# Mutating a minibinder against a SpoIIAA-like protein

The target is a SpoIIAA-like protein from Catalimonadaceae.

Target sequence: MKTIEQKVANLLTTNAQVIHDLALDCLSVTLNGFIPLKQLEAVCQHEFAMIQALGLKKCLVDLRGVKVYAPGSQDLIKDVWFPRVKEEGVQYIAFVVPEDVFGQASMNKAHAKSQQAGALQVEHFRTVADAKAWLLQMAVR

Starting binder sequence: GKKVPFIFDIDGEPVIIEVPAKELLENFGNSPELQMYATVMEYAYNYFEEKYGEDFDQDLLEKLSKKLKDIIKELSQ

All structures and binding effects described here come from computational prediction, not from experiment.

## Round 1: G29T and T39E

Binder loop residue G29 grazes the target's N108, while T39, in helix 2, rests against target K109. Mutating both is predicted to impair binding, so the starting design remains the template. The variant has no reliable docked arrangement, which leaves the cause unclear.

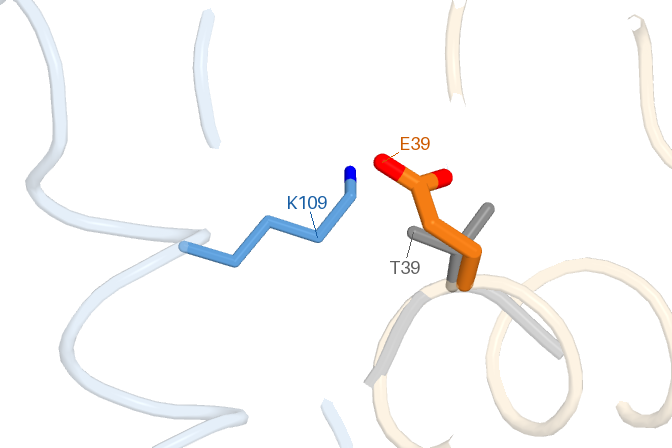
T39E beside target K109, with the old side chain in gray, the new one in orange and target residues in blue. Dashes in these pictures mark polar contacts in a single prediction; only those that persist from model to model count as bonds in the text.

## Round 2: N30L and L34T

The binder's loop residue N30 hydrogen-bonds to target N108 and the backbone of A105. L34, in helix 2, lies against target V101, F102 and A105. Predicted binding is much weaker, and the pair is dropped. No trustworthy complex emerges, but leucine's side chain cannot hydrogen-bond and threonine offers less nonpolar surface, so either could contribute.

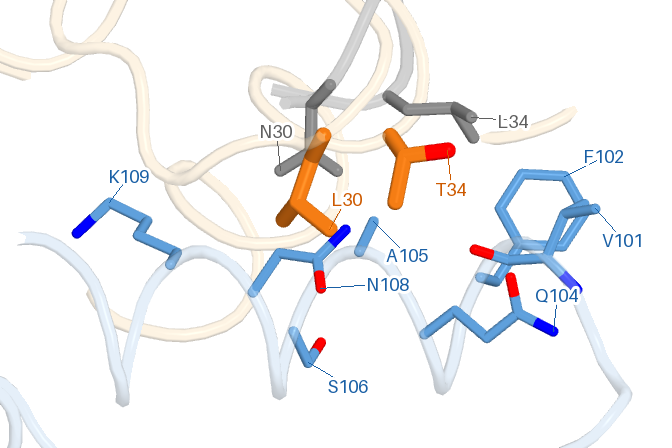
N30L and L34T, overlaid on the template's pose, near target V101, F102, A105 and N108.

## Round 3: E62N

In binder helix 3, E62 touches target F34 and forms a salt bridge with target K67. Predicted binding is essentially unchanged, and the template keeps glutamate. Asparagine only brushes those residues, suggesting that the salt bridge adds little.

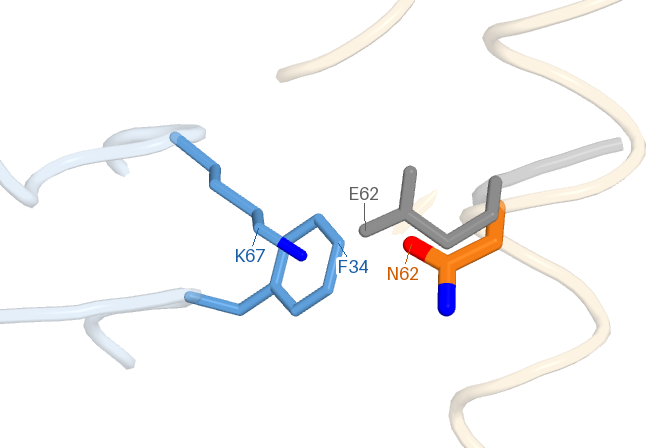
E62N with target F34 and K67.

## Round 4: N46L and Q58Y

Binder N46, in helix 2, meets target P71, and Q58, in helix 3, meets target F34. The pair is computed to be favorable and enters the template. L46 makes only light contact with P71, while Y58 lies against F34. Less polar side chains may suit these nonpolar rings, but neither mutation can be credited alone.

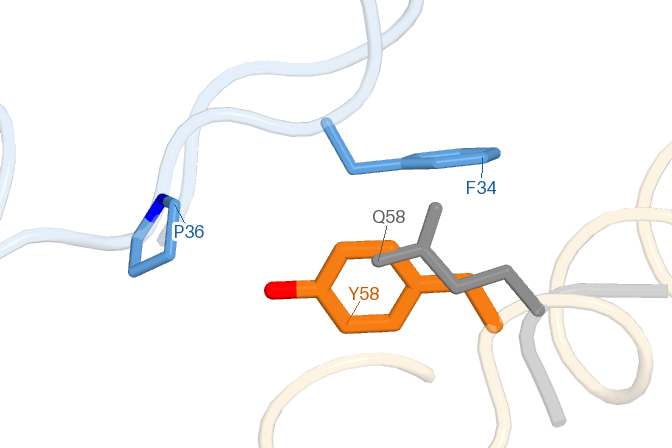
Q58Y with target F34 and P36.

## Round 5: E42V

E42, in binder helix 2, contacts target A70 and P71 and forms a salt bridge with K109. Valine is predicted to destabilize the complex severely and is rejected. The variant cannot be placed on the target with confidence. A short, uncharged side chain presumably fails to replace glutamate's pairing with the lysine.

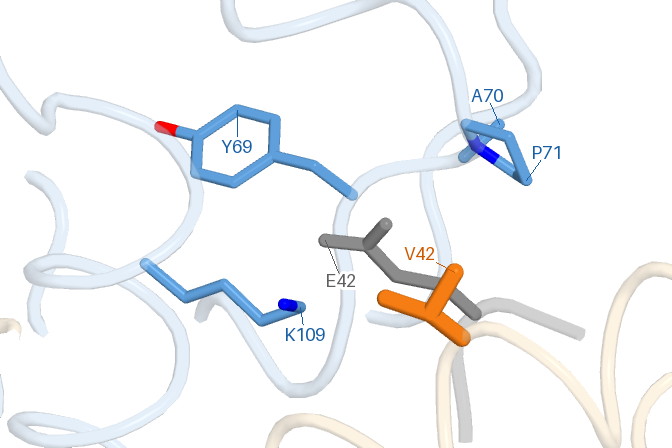
E42V with target Y69, A70, P71 and K109.

## Round 6: Y45W

Binder Y45, in helix 2, sits against target F34, P36 and A70. Tryptophan is predicted to improve binding greatly and is carried forward. W45 keeps those partners and adds target I35, V68, Y69 and P71, while binder Y58 now reaches P36. The larger indole ring probably fills the space between the two target loops more completely.

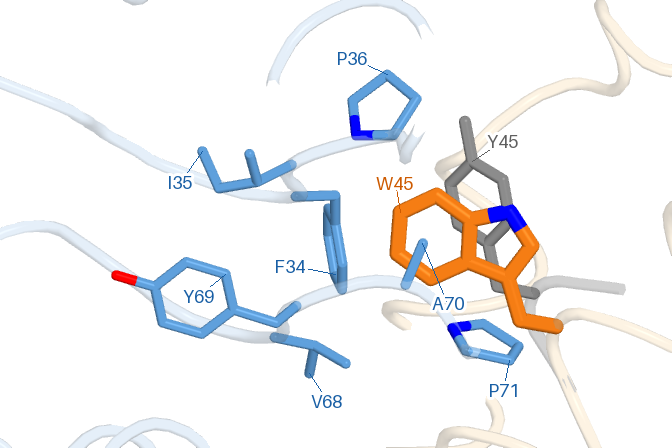
Y45W among target F34, I35, P36 and V68 through P71.

## Round 7: W45F and E62F

The binder's W45 spans both target loops, and E62 touches target F34 and pairs with K67. These mutations are expected to hurt substantially, so the template stands. F45 loses target V68 and P71, and F62 scarcely reaches F34. Since E62N was tolerated, the smaller ring at 45 is the likelier cause, though it is not tested alone.

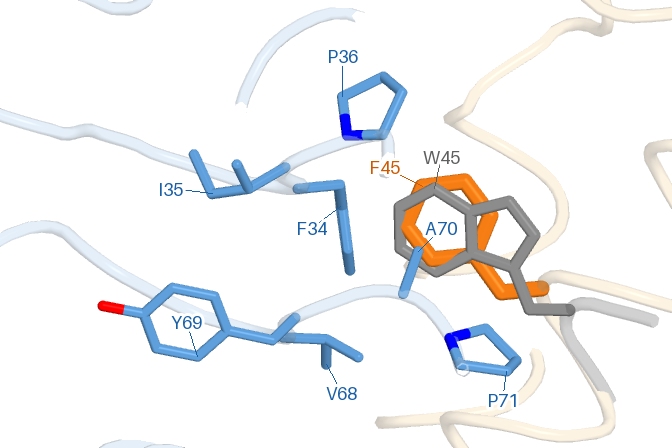
W45F among target F34, I35, P36 and V68 through P71.

## Round 8: F28D and I71L

Binder loop residue F28 lies along target K109, A112 and K113, whereas I71, in helix 3, has no persistent target contact. Predicted binding is stronger, and both mutations join the template. D28 touches K109 and A112, and nearby binder E26 gains a salt bridge to K113. Negative charge plausibly suits this lysine-rich patch, although L71, still without a steady partner, could help indirectly.

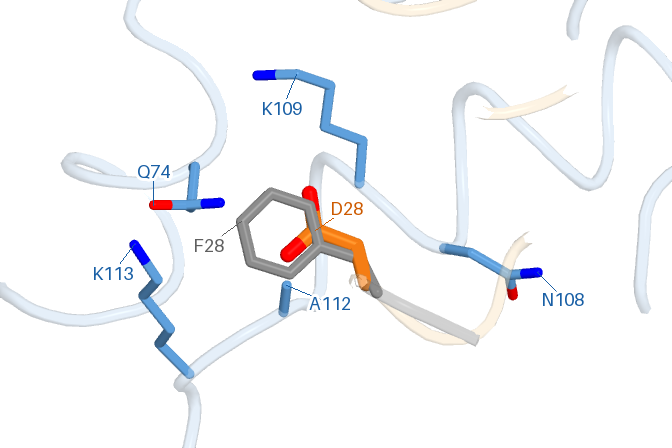
F28D near target K109, A112 and K113.

## Round 9: M41F and E42M

In binder helix 2, M41 touches target V68, and E42 contacts target P71 and pairs with K109. The combination is computed to be highly unfavorable and is discarded. F41 adds contact with target F34, and M42 still reaches P71 and K109 but cannot form the salt bridge. As with E42V, lost charge is a plausible cause, though F41 may share responsibility.

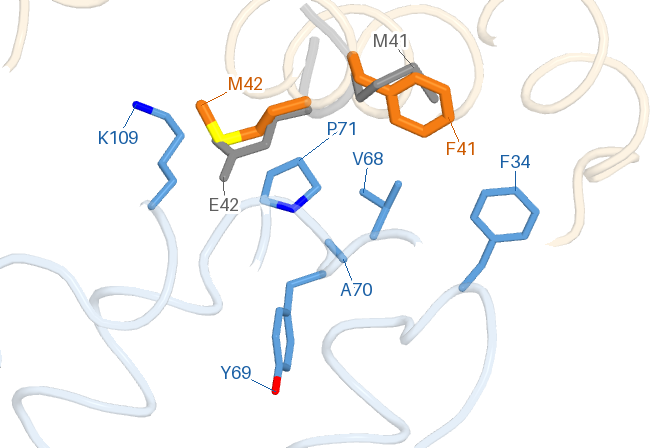
M41F and E42M with target F34, V68, P71 and K109.

## Round 10: L34F

Binder L34 nestles against target F102 and A105. With phenylalanine, predicted binding is far weaker, so leucine stays. The new ring only skims target V101 and F102, and a salt bridge between binder E54 and target K38 disappears. The rigid, bulkier side chain probably fits poorly against this target helix.

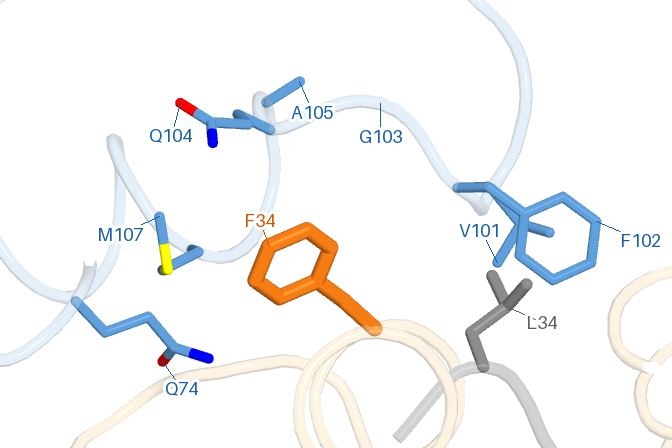
L34F near target V101, F102 and A105.

## Round 11: D28K and E54P

Both positions lie in binder loops: D28 contacts target K109 and A112, and E54 pairs with target K38. The mutations are predicted to impair binding sharply and are not kept. K28 retains the same neighbors, but P54 has no lasting contact, and binder E26 loses its bridge to K113. Repulsion among lysines, lost charge pairs or proline's backbone constraint could each matter.

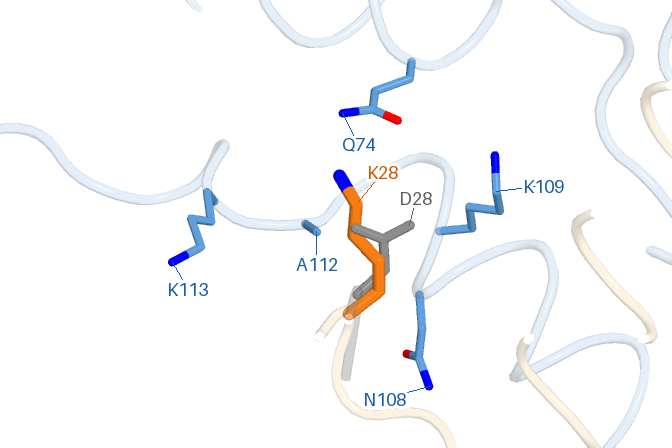
D28K near target K109, A112 and K113.

## Round 12: M41A

The binder's M41 leans on target V68. Shortening it to alanine is expected to hurt, and the template is unchanged. A41 still touches V68, so the contacts alone explain little. Methionine's longer side chain may bury more nonpolar surface.

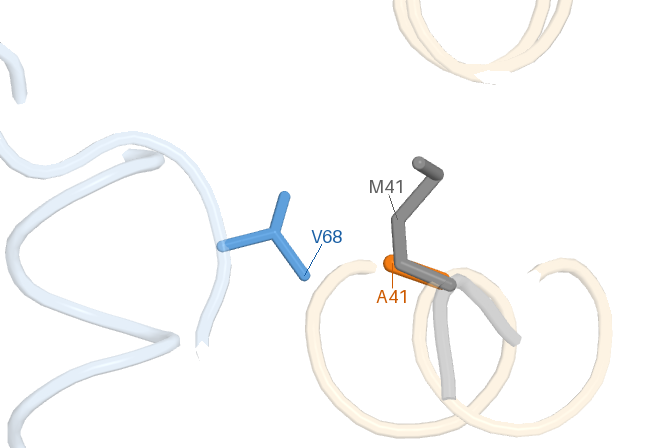
M41A beside target V68.

## Round 13: W45Y and Y58Q

Binder W45 bridges the two target loops, and Y58 covers target F34 and P36. Restoring the starting residues is predicted to destabilize the complex markedly, so the template keeps both aromatics. Y45 holds only F34 and P36, and Q58 just grazes F34. This agrees with the tryptophan's benefit in round 6, without isolating position 58.

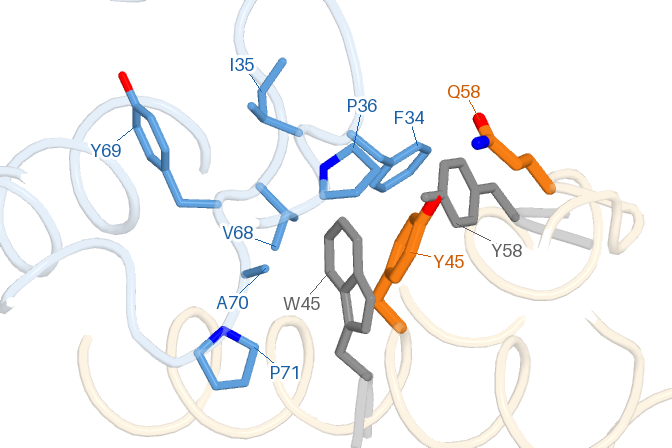
W45Y and Y58Q with target F34, I35, P36 and V68 through P71.

## Round 14: L34I and Y58F

Binder L34 contacts target F102 and A105, while Y58 contacts target F34 and P36. The pair is computed to be unfavorable and is set aside. Both replacements keep these partners, and I34 adds target V101, but binder E42 loses its salt bridge to K109. Altered side-chain shape or the missing hydroxyl may subtly shift the fit.

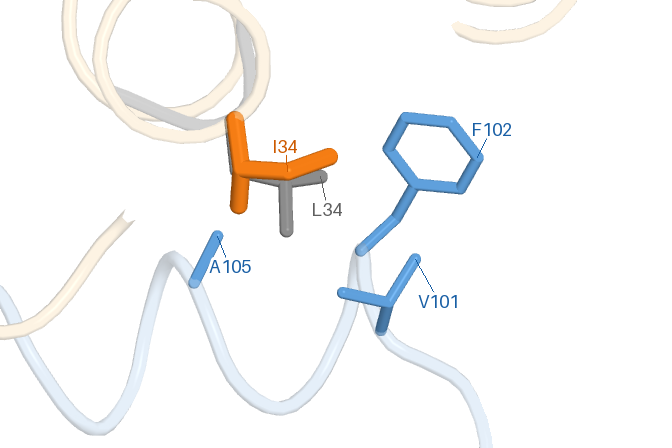
L34I with target V101, F102 and A105.

## Round 15: E26Y and T39D

The binder's E26 forms a salt bridge with target K113, and T39 touches target K109. Predicted binding is weaker, leaving the template as it is. Y26 lies against K113 without a charge pair, while D39 gains one with K109. The new bridge evidently does not compensate. As in round 1, the acid at 39 has a companion mutation, so its own effect is uncertain.

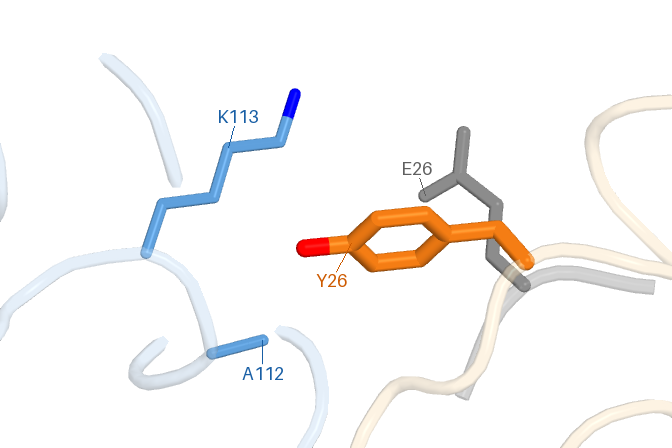
E26Y with target A112 and K113.

## Round 16: E26W and E42A

Binder E26 pairs with target K113, and E42 pairs with target K109 while touching P71. Replacing them is expected to hurt greatly, and neither change is adopted. W26 only brushes K109, and A42 has little contact with P71 or K109. Binder E23 and D28 now form salt bridges to K109, but apparently cannot make up for the lost interactions.

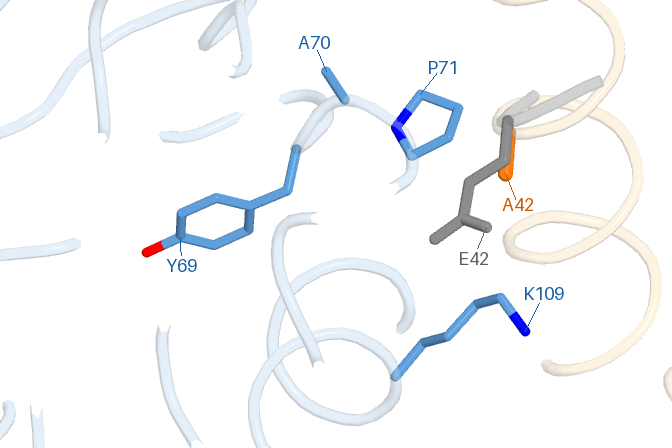
E42A with target Y69, A70, P71 and K109.

## Round 17: D28Y and E42D

Binder D28 rests against target K109 and A112, and E42 reaches both P71 and K109 on the target. The mutations are predicted to impair binding, so the template is retained. Y28 keeps the same neighbors, but binder E26 loses its bridge to K113. D42 preserves the K109 salt bridge, which may explain why the setback is smaller than in variants with an uncharged residue at 42.

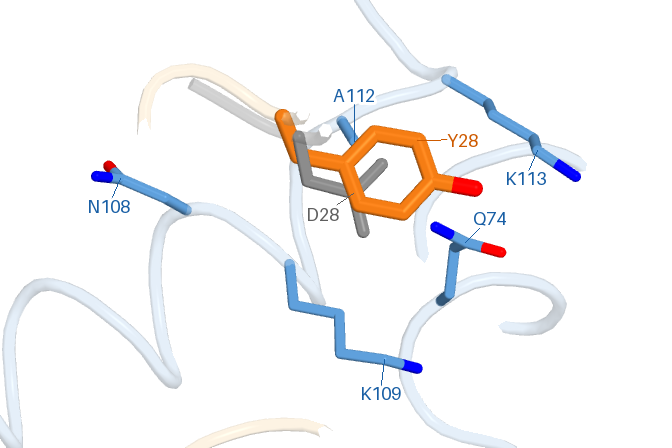
D28Y near target K109, A112 and K113.

## What the target wants from a binder

The best design is the template from round 8, carrying F28D, Y45W, N46L, Q58Y and I71L. Its interface is modelled with confidence, and its predicted binding is much stronger than the starting design's.

Final binder sequence: GKKVPFIFDIDGEPVIIEVPAKELLENDGNSPELQMYATVMEYAWLYFEEKYGEDFDYDLLEKLSKKLKDLIKELSQ

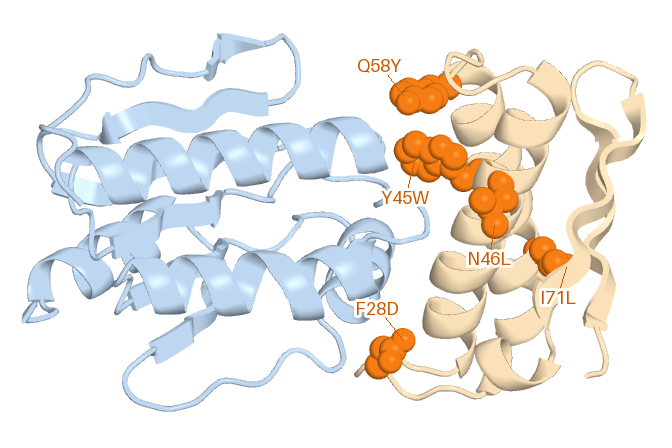
The final complex, with the target in pale blue, the binder in pale orange and side chains that differ from the start as orange spheres.

The predictions favor tryptophan at binder position 45, spanning the target's F34–P36 and V68–P71 loops; the smaller aromatics tried cover less of this site. Around it, they prefer methionine to alanine at 41 and support L46 and Y58 as a pair. Against target F102 and A105, binder position 34 does best with leucine, while neighboring N30 supplies hydrogen bonds to target A105 and N108.

The target's K109 and K113 appear to want acidic partners. Glutamate at binder position 42 has the strongest support, with E26 and D28 backed less directly by paired mutations. Salt bridges are not all equally valuable: the one from binder E62 seems dispensable, and neither variant with an acid at 39 is predicted to help.

The predictions argue against removing the charge at 42, shrinking 41 or 45, and placing phenylalanine at 34. More tentatively, they discourage a positive charge at 28, beside the target's lysines.